# Side-chain chemistry of a minibinder for a DUF465 domain-containing protein

The helical surface of this DUF465 domain-containing protein mixes hydrophobic side chains with acidic and basic ones. A binder, here a 94-residue minibinder, must cover the greasy patches without stripping water from charges that have no partner.

Target sequence: MFHEHRDIITKLKQENARFHKIFDRHNELDEEIIELEKNFAEQAEIEKKKKEKLKLKDEVYSLIMEYKNSQ

Starting binder: SLSLSELQQELIDEFLFYNMMQDIDSNGSRVILYVLKSQPDFDFSDEGFDKVEKESAKLVKEEYGSEEDEKEQKEQFKVFKKMAKELFEEYLNQ

Predicted starting complex, target first:
Amino acid sequence: MFHEHRDIITKLKQENARFHKIFDRHNELDEEIIELEKNFAEQAEIEKKKKEKLKLKDEVYSLIMEYKNSQ
Amino acid sequence: SLSLSELQQELIDEFLFYNMMQDIDSNGSRVILYVLKSQPDFDFSDEGFDKVEKESAKLVKEEYGSEEDEKEQKEQFKVFKKMAKELFEEYLNQ
């Protein structure tokens, strides 16, 4: 299951700088959400970051489909 | 060849990718990587896994989570640990 995608992730990280940056930004957003919830921040701020994560996920999916279709 | 810190980063990326593809966006899953990233000398030992499990369970229970997040943390830690052990086994066979 998991190692089925490991090769794709490794290849894209090496070949696509944007792919690598998306993972870094996704991690940053998760850390920011944790800190916001610890500080009882406004729900709107948390939702804004969750929406950004969804956009990043859509881009990751597109990059993976493009890679798979090129095989 | 990969160092242990590079292997830890691969684990982070692989678990993140799994969460993305399974539409998992809960505090129960988020706290696992948050705790792992606070341990730069994570060594894939049973003691290392126990520390990540206990600290992330504590965070979700006491500071961030609901009963649903606690259940998710337990389920996702099993996935995380299996993923990490498979990755570490490949590393040892290099």

All structures and outcomes here are computed predictions, and none has been checked by experiment. Target residues are labelled as such; all others belong to the binder. Each candidate is made from, and compared with, the best design so far.

1. F17->V and M20->G shrink two helix 1 residues. F17 lies against target H5, I9, F23, V60 and I64, and M20 against target F23, H26, K57 and V60. Predicted binding is weaker. No reliable complex emerges, plausibly because the smaller residues leave this largely hydrophobic surface uncovered.

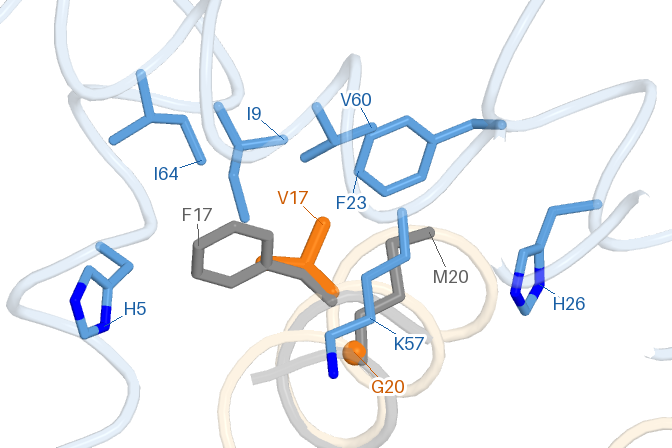
F17->V and M20->G overlaid on the earlier pose near target I9, F23 and V60, with old side chains gray, new ones orange and target residues blue. These views use one predicted model apiece and draw its polar contacts as dashes; the text counts only contacts that most of the models share.

2. R30->W replaces an arginine that pairs with target D30 and rests on target I33 and I34, while Y64->Q replaces a ring touching target E37. The candidate has far weaker predicted binding and cannot be placed with confidence. Lost charge pairing, tryptophan's bulk or the missing tyrosine could be responsible.

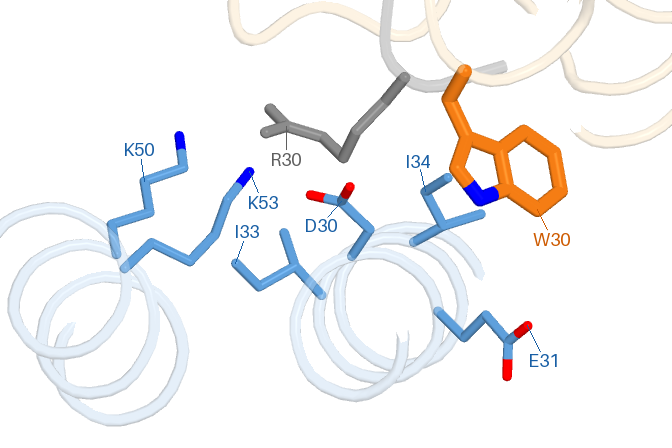
R30->W beside target D30, I33 and I34.

3. L16->S shortens a leucine touching target F23, H26 and N27, and D23->T removes a loop charge paired with target K57. Predicted binding becomes far stronger, and both changes are kept. S16 still touches target F23 and hydrogen-bonds to target N27. Hydrogen bonds also form from N19 to target D30 and, through backbone, between Q22 and target K57, although binder N27 loses its bond to target E37. A small polar residue may let helix 1 settle against this partly polar patch, but neither change is tested alone.

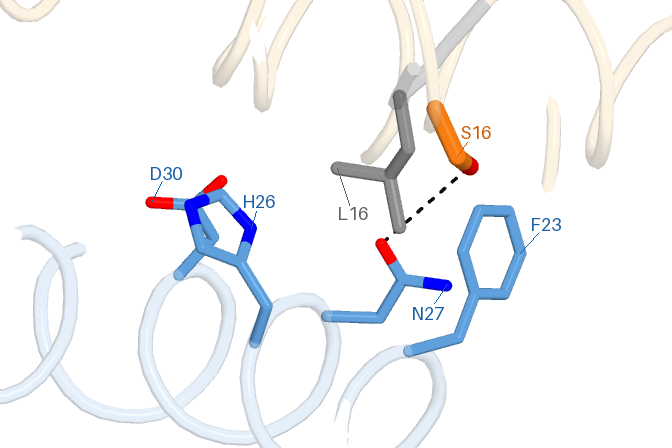
L16->S beside target F23, H26 and N27.

4. T23->W enlarges a residue that grazes target K57, and K37->F removes a salt bridge to target E31. The pair weakens predicted binding. W23 gains no real contact, while F37 lies against target N27 and E31, where a nonpolar ring is probably a poor substitute for a positive charge.

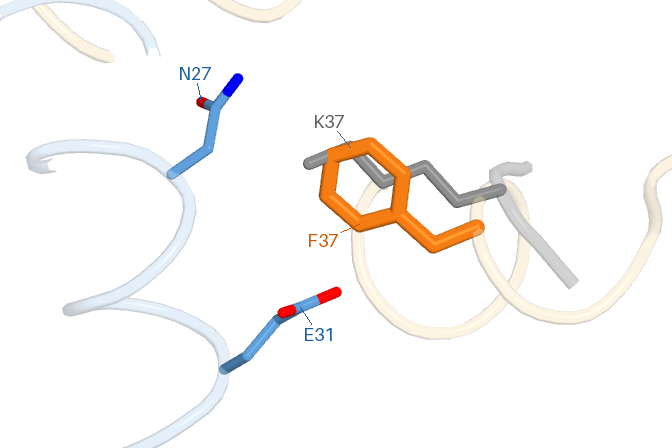
K37->F with target N27 and E31.

5. R30->S shortens the arginine paired with target D30, and E63->L replaces a glutamate hydrogen-bonded to the backbone of target K38. Predicted binding is about the same, and neither change is kept. S30 hydrogen-bonds to target D30, and L63 rests on target E37 and K38. These contacts may offset the lost ones.

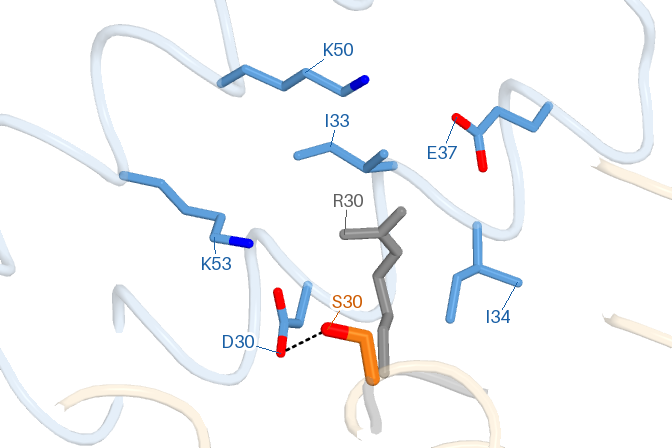
R30->S near target D30, I33 and I34.

6. E14->L and E90->L replace the two glutamates that form salt bridges with target R6. Far weaker binding is predicted, with no dependable binding geometry. Leucines probably leave the arginine's charge uncompensated.

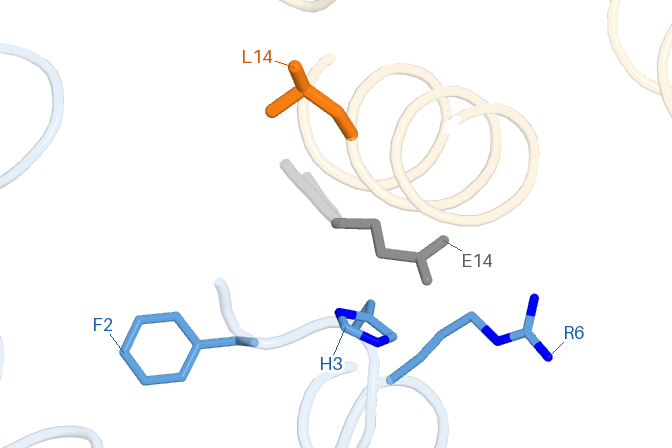
E14->L near target F2, H3 and R6.

7. E14->D shortens one partner of target R6, while N27->E adds charge to a residue that only brushes target K50. Predicted binding weakens. D14 keeps the salt bridge, and E27 pairs with target K50 but sits near target E37. That repulsion, or the lost bond from N19 to target D30, may outweigh the new pair.

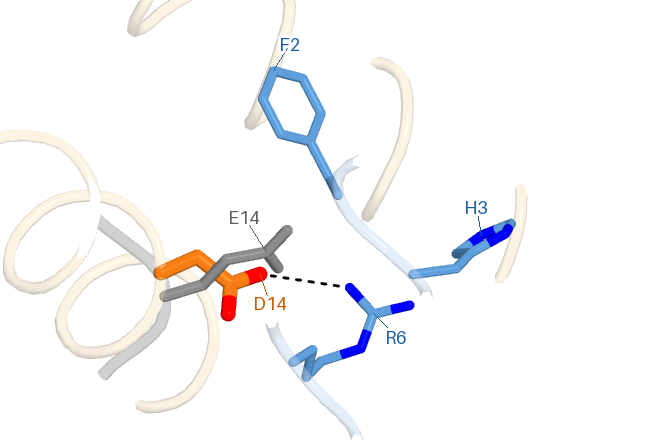
E14->D beside target R6.

8. Y64->F removes a hydroxyl bonded to target E37, and M83->H replaces a methionine lying on target F2. The result is weaker predicted binding. Both new rings still touch their partners, but the bond to target E37 disappears, along with hydrogen bonds made by N19, Q22 and Y34. Packing alone apparently does not replace them.

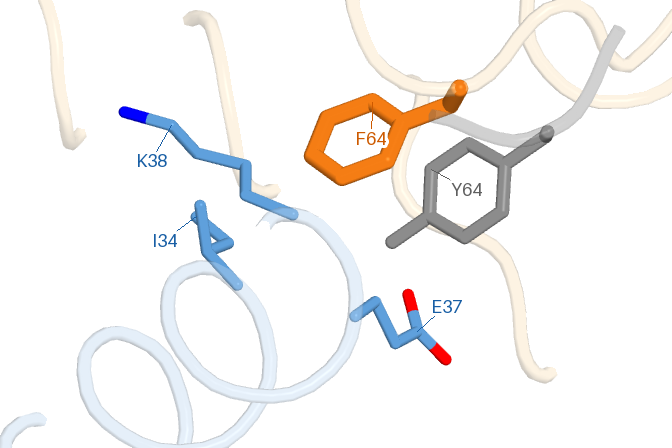
Y64->F with target I34, E37 and K38.

9. I24->G and S26->T alter loop residues that make no consistent contact with the target. Predicted binding is far weaker. G24 only grazes target K57 and T26 stays clear, so their own contacts do not explain the result. Neighboring contacts rearrange, with N19 and Q22 losing hydrogen bonds, which suggests an altered loop shape.

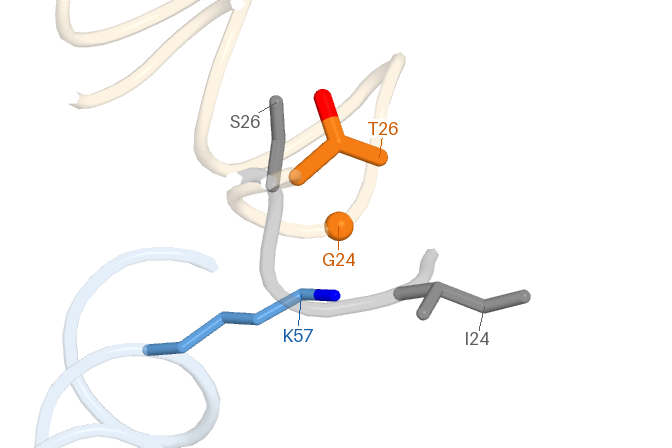
I24->G and S26->T with target K57.

10. S16->F replaces the serine bonded to target N27, and D25->Y replaces an aspartate bridging target K50 and K53. Binding is predicted to be far weaker, and the binder's placement is uncertain. Crowding at position 16 and loss of the lysines' acidic partner are both plausible causes.

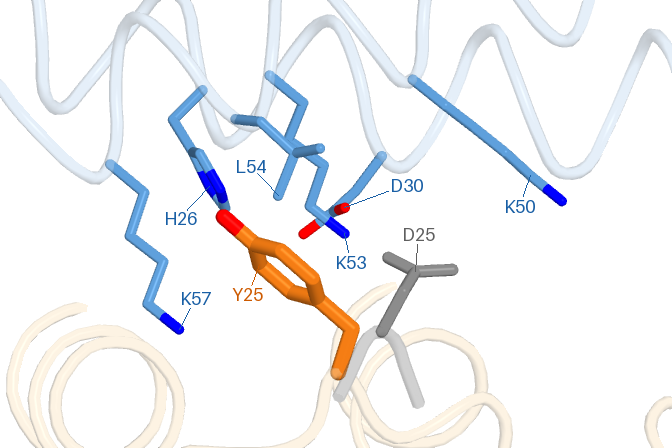
D25->Y among target D30, K50 and K53.

11. E10->R reverses a charge at the fringe of target R6, while Y64->F removes the hydroxyl bonded to target E37. Predicted binding weakens sharply, leaving no trustworthy pose. Repulsion between the arginines may compound the missing hydrogen bond.

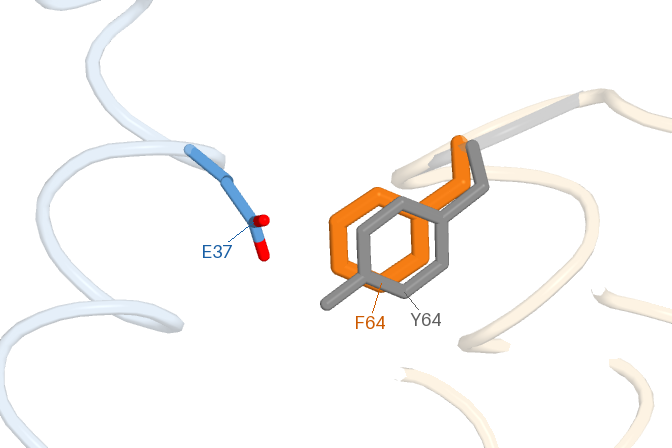
Y64->F overlaid on the earlier pose beside target E37.

12. R30->L and Y64->F take polar partners away from target D30 and E37, respectively. This candidate is predicted to bind far more weakly, and its geometry is unresolved. Leucine might suit the nearby isoleucines, but neither new side chain can hydrogen-bond to an acid.

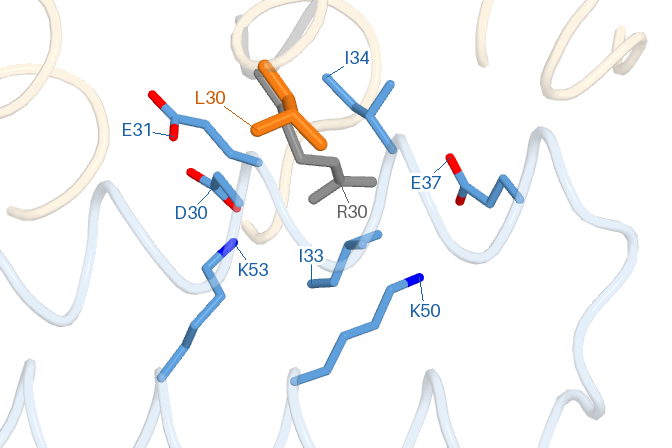
R30->L overlaid on the earlier pose near target D30, I33 and I34.

13. E14->R reverses a charge paired with target R6, and R30->V removes the one paired with target D30. Predicted binding is much weaker, with no convincing complex. Disrupting salt bridges in two separate regions is the likely cause.

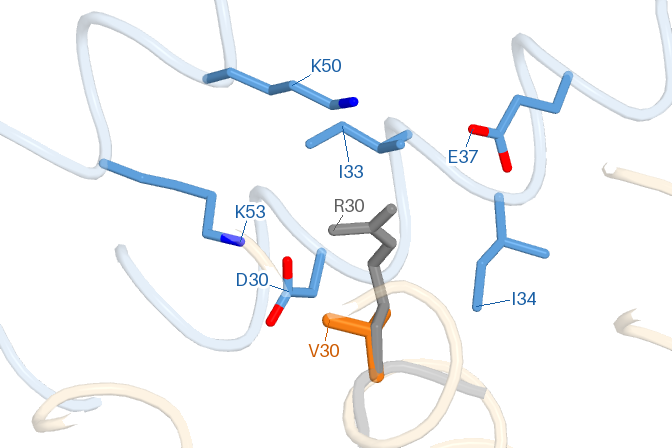
R30->V near target D30, I33 and I34.

14. Y18->F alters a ring that now has no regular target contact, and E63->L replaces the glutamate bonded to the backbone of target K38. Predicted binding is stronger, and both changes are carried forward. F18 still lacks a steady contact, while L63 lies against target E37 and K38, probably using their hydrocarbon stems. Candidate 5 shows the same packing, but neither candidate isolates the leucine's effect.

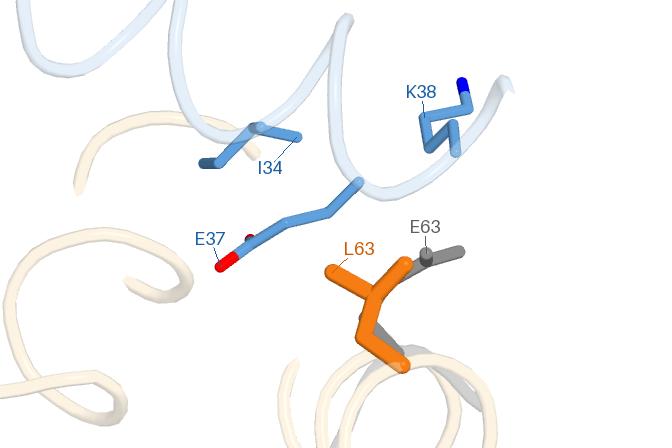
E63->L beside target E37 and K38.

15. E14->Q neutralizes a partner of target R6, and T23->D restores aspartate where threonine skims target K57. Predicted binding is essentially unchanged, so the best design so far stands. Q14 touches target R6 and hydrogen-bonds to its backbone, perhaps making up for the salt bridge. D23 scarcely reaches target K57.

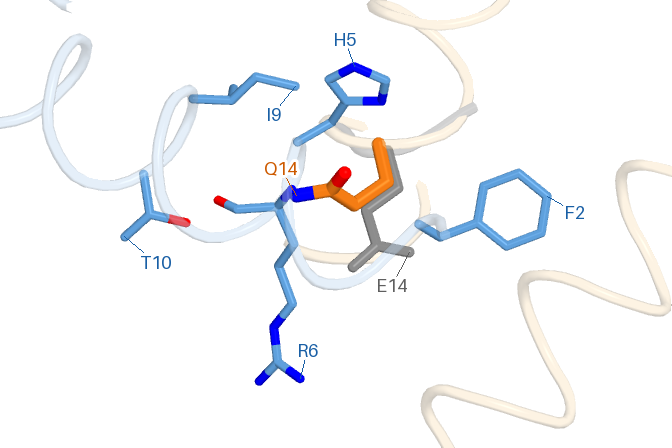
E14->Q near target F2, R6 and I9.

16. Y34->K replaces a tyrosine that covers target I34 and hydrogen-bonds to target E35 and K38. L63->K replaces the leucine on target E37 and K38. Far weaker predicted binding follows. K34 pairs with target E31 as K37 loses that salt bridge, and K63 touches target I34 but lies near the positive target K38. The design apparently trades hydrogen bonds for repulsion.

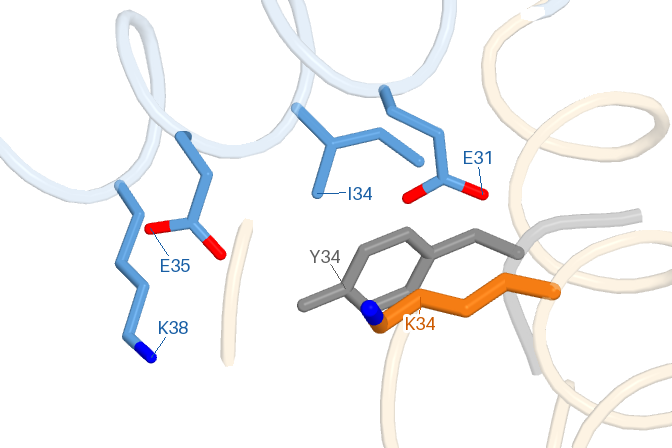
Y34->K among target E31, I34, E35 and K38.

17. F17->S removes the ring lying on target H5, I9, F23 and I64, and M21->G removes a contact with target Y61. Predicted binding weakens greatly. The binder shifts, and both new residues make only glancing contacts. As in candidate 1, hydrophobic bulk on helix 1 seems to hold it in place.

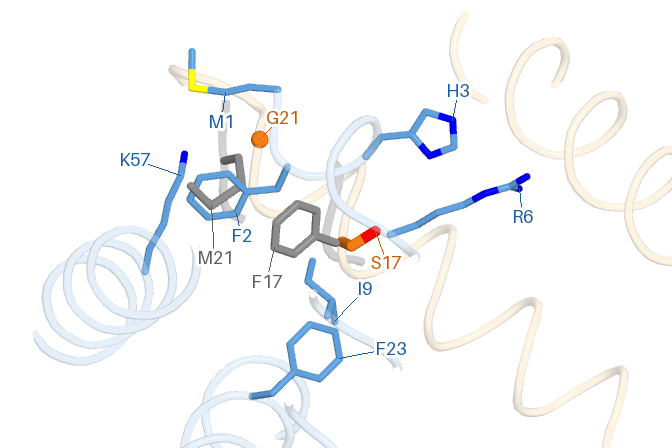
F17->S and M21->G with target F2, I9, F23 and K57.

The best design overall is candidate 14, which carries L16->S, Y18->F, D23->T and E63->L. Its modelled interface is confident, and its predicted binding is far stronger than that of the start.

Final binder: SLSLSELQQELIDEFSFFNMMQTIDSNGSRVILYVLKSQPDFDFSDEGFDKVEKESAKLVKELYGSEEDEKEQKEQFKVFKKMAKELFEEYLNQ

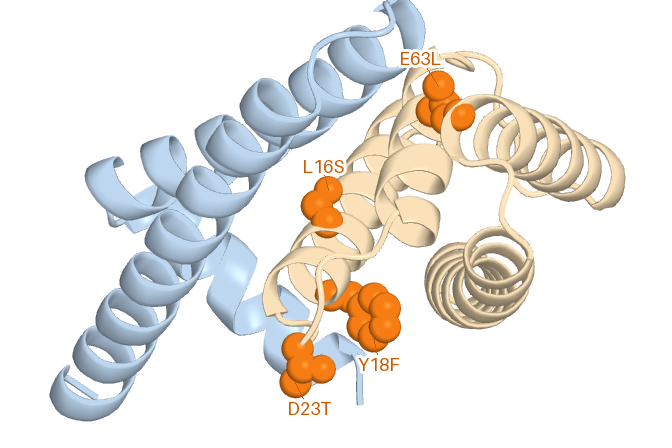
The final complex, with the target pale blue, the binder pale orange and side chains that differ from the start as orange spheres.

Because the changes come in pairs, preferences at single positions remain inferences. The predictions favor large hydrophobic residues at 17, 20 and 21, covering target I9, F23, V60, Y61 and I64, beside a small polar residue at 16. Around this center they favor complementary charges: E14 and E90 at target R6, D25 at target K50 and K53, R30 at target D30, and K37 at target E31. Glutamine at 14 and serine at 30, which keep hydrogen bonds, appear tolerable in the pairs tested.

Along target I34 to K38, the predictions favor hydrogen-bonding tyrosines at 34 and 64 and leucine at 63. They disfavor shrinking the hydrophobic center, replacing salt-bridge partners with nonpolar groups, adding charges beside like charges, and disturbing the loop at 24 and 26.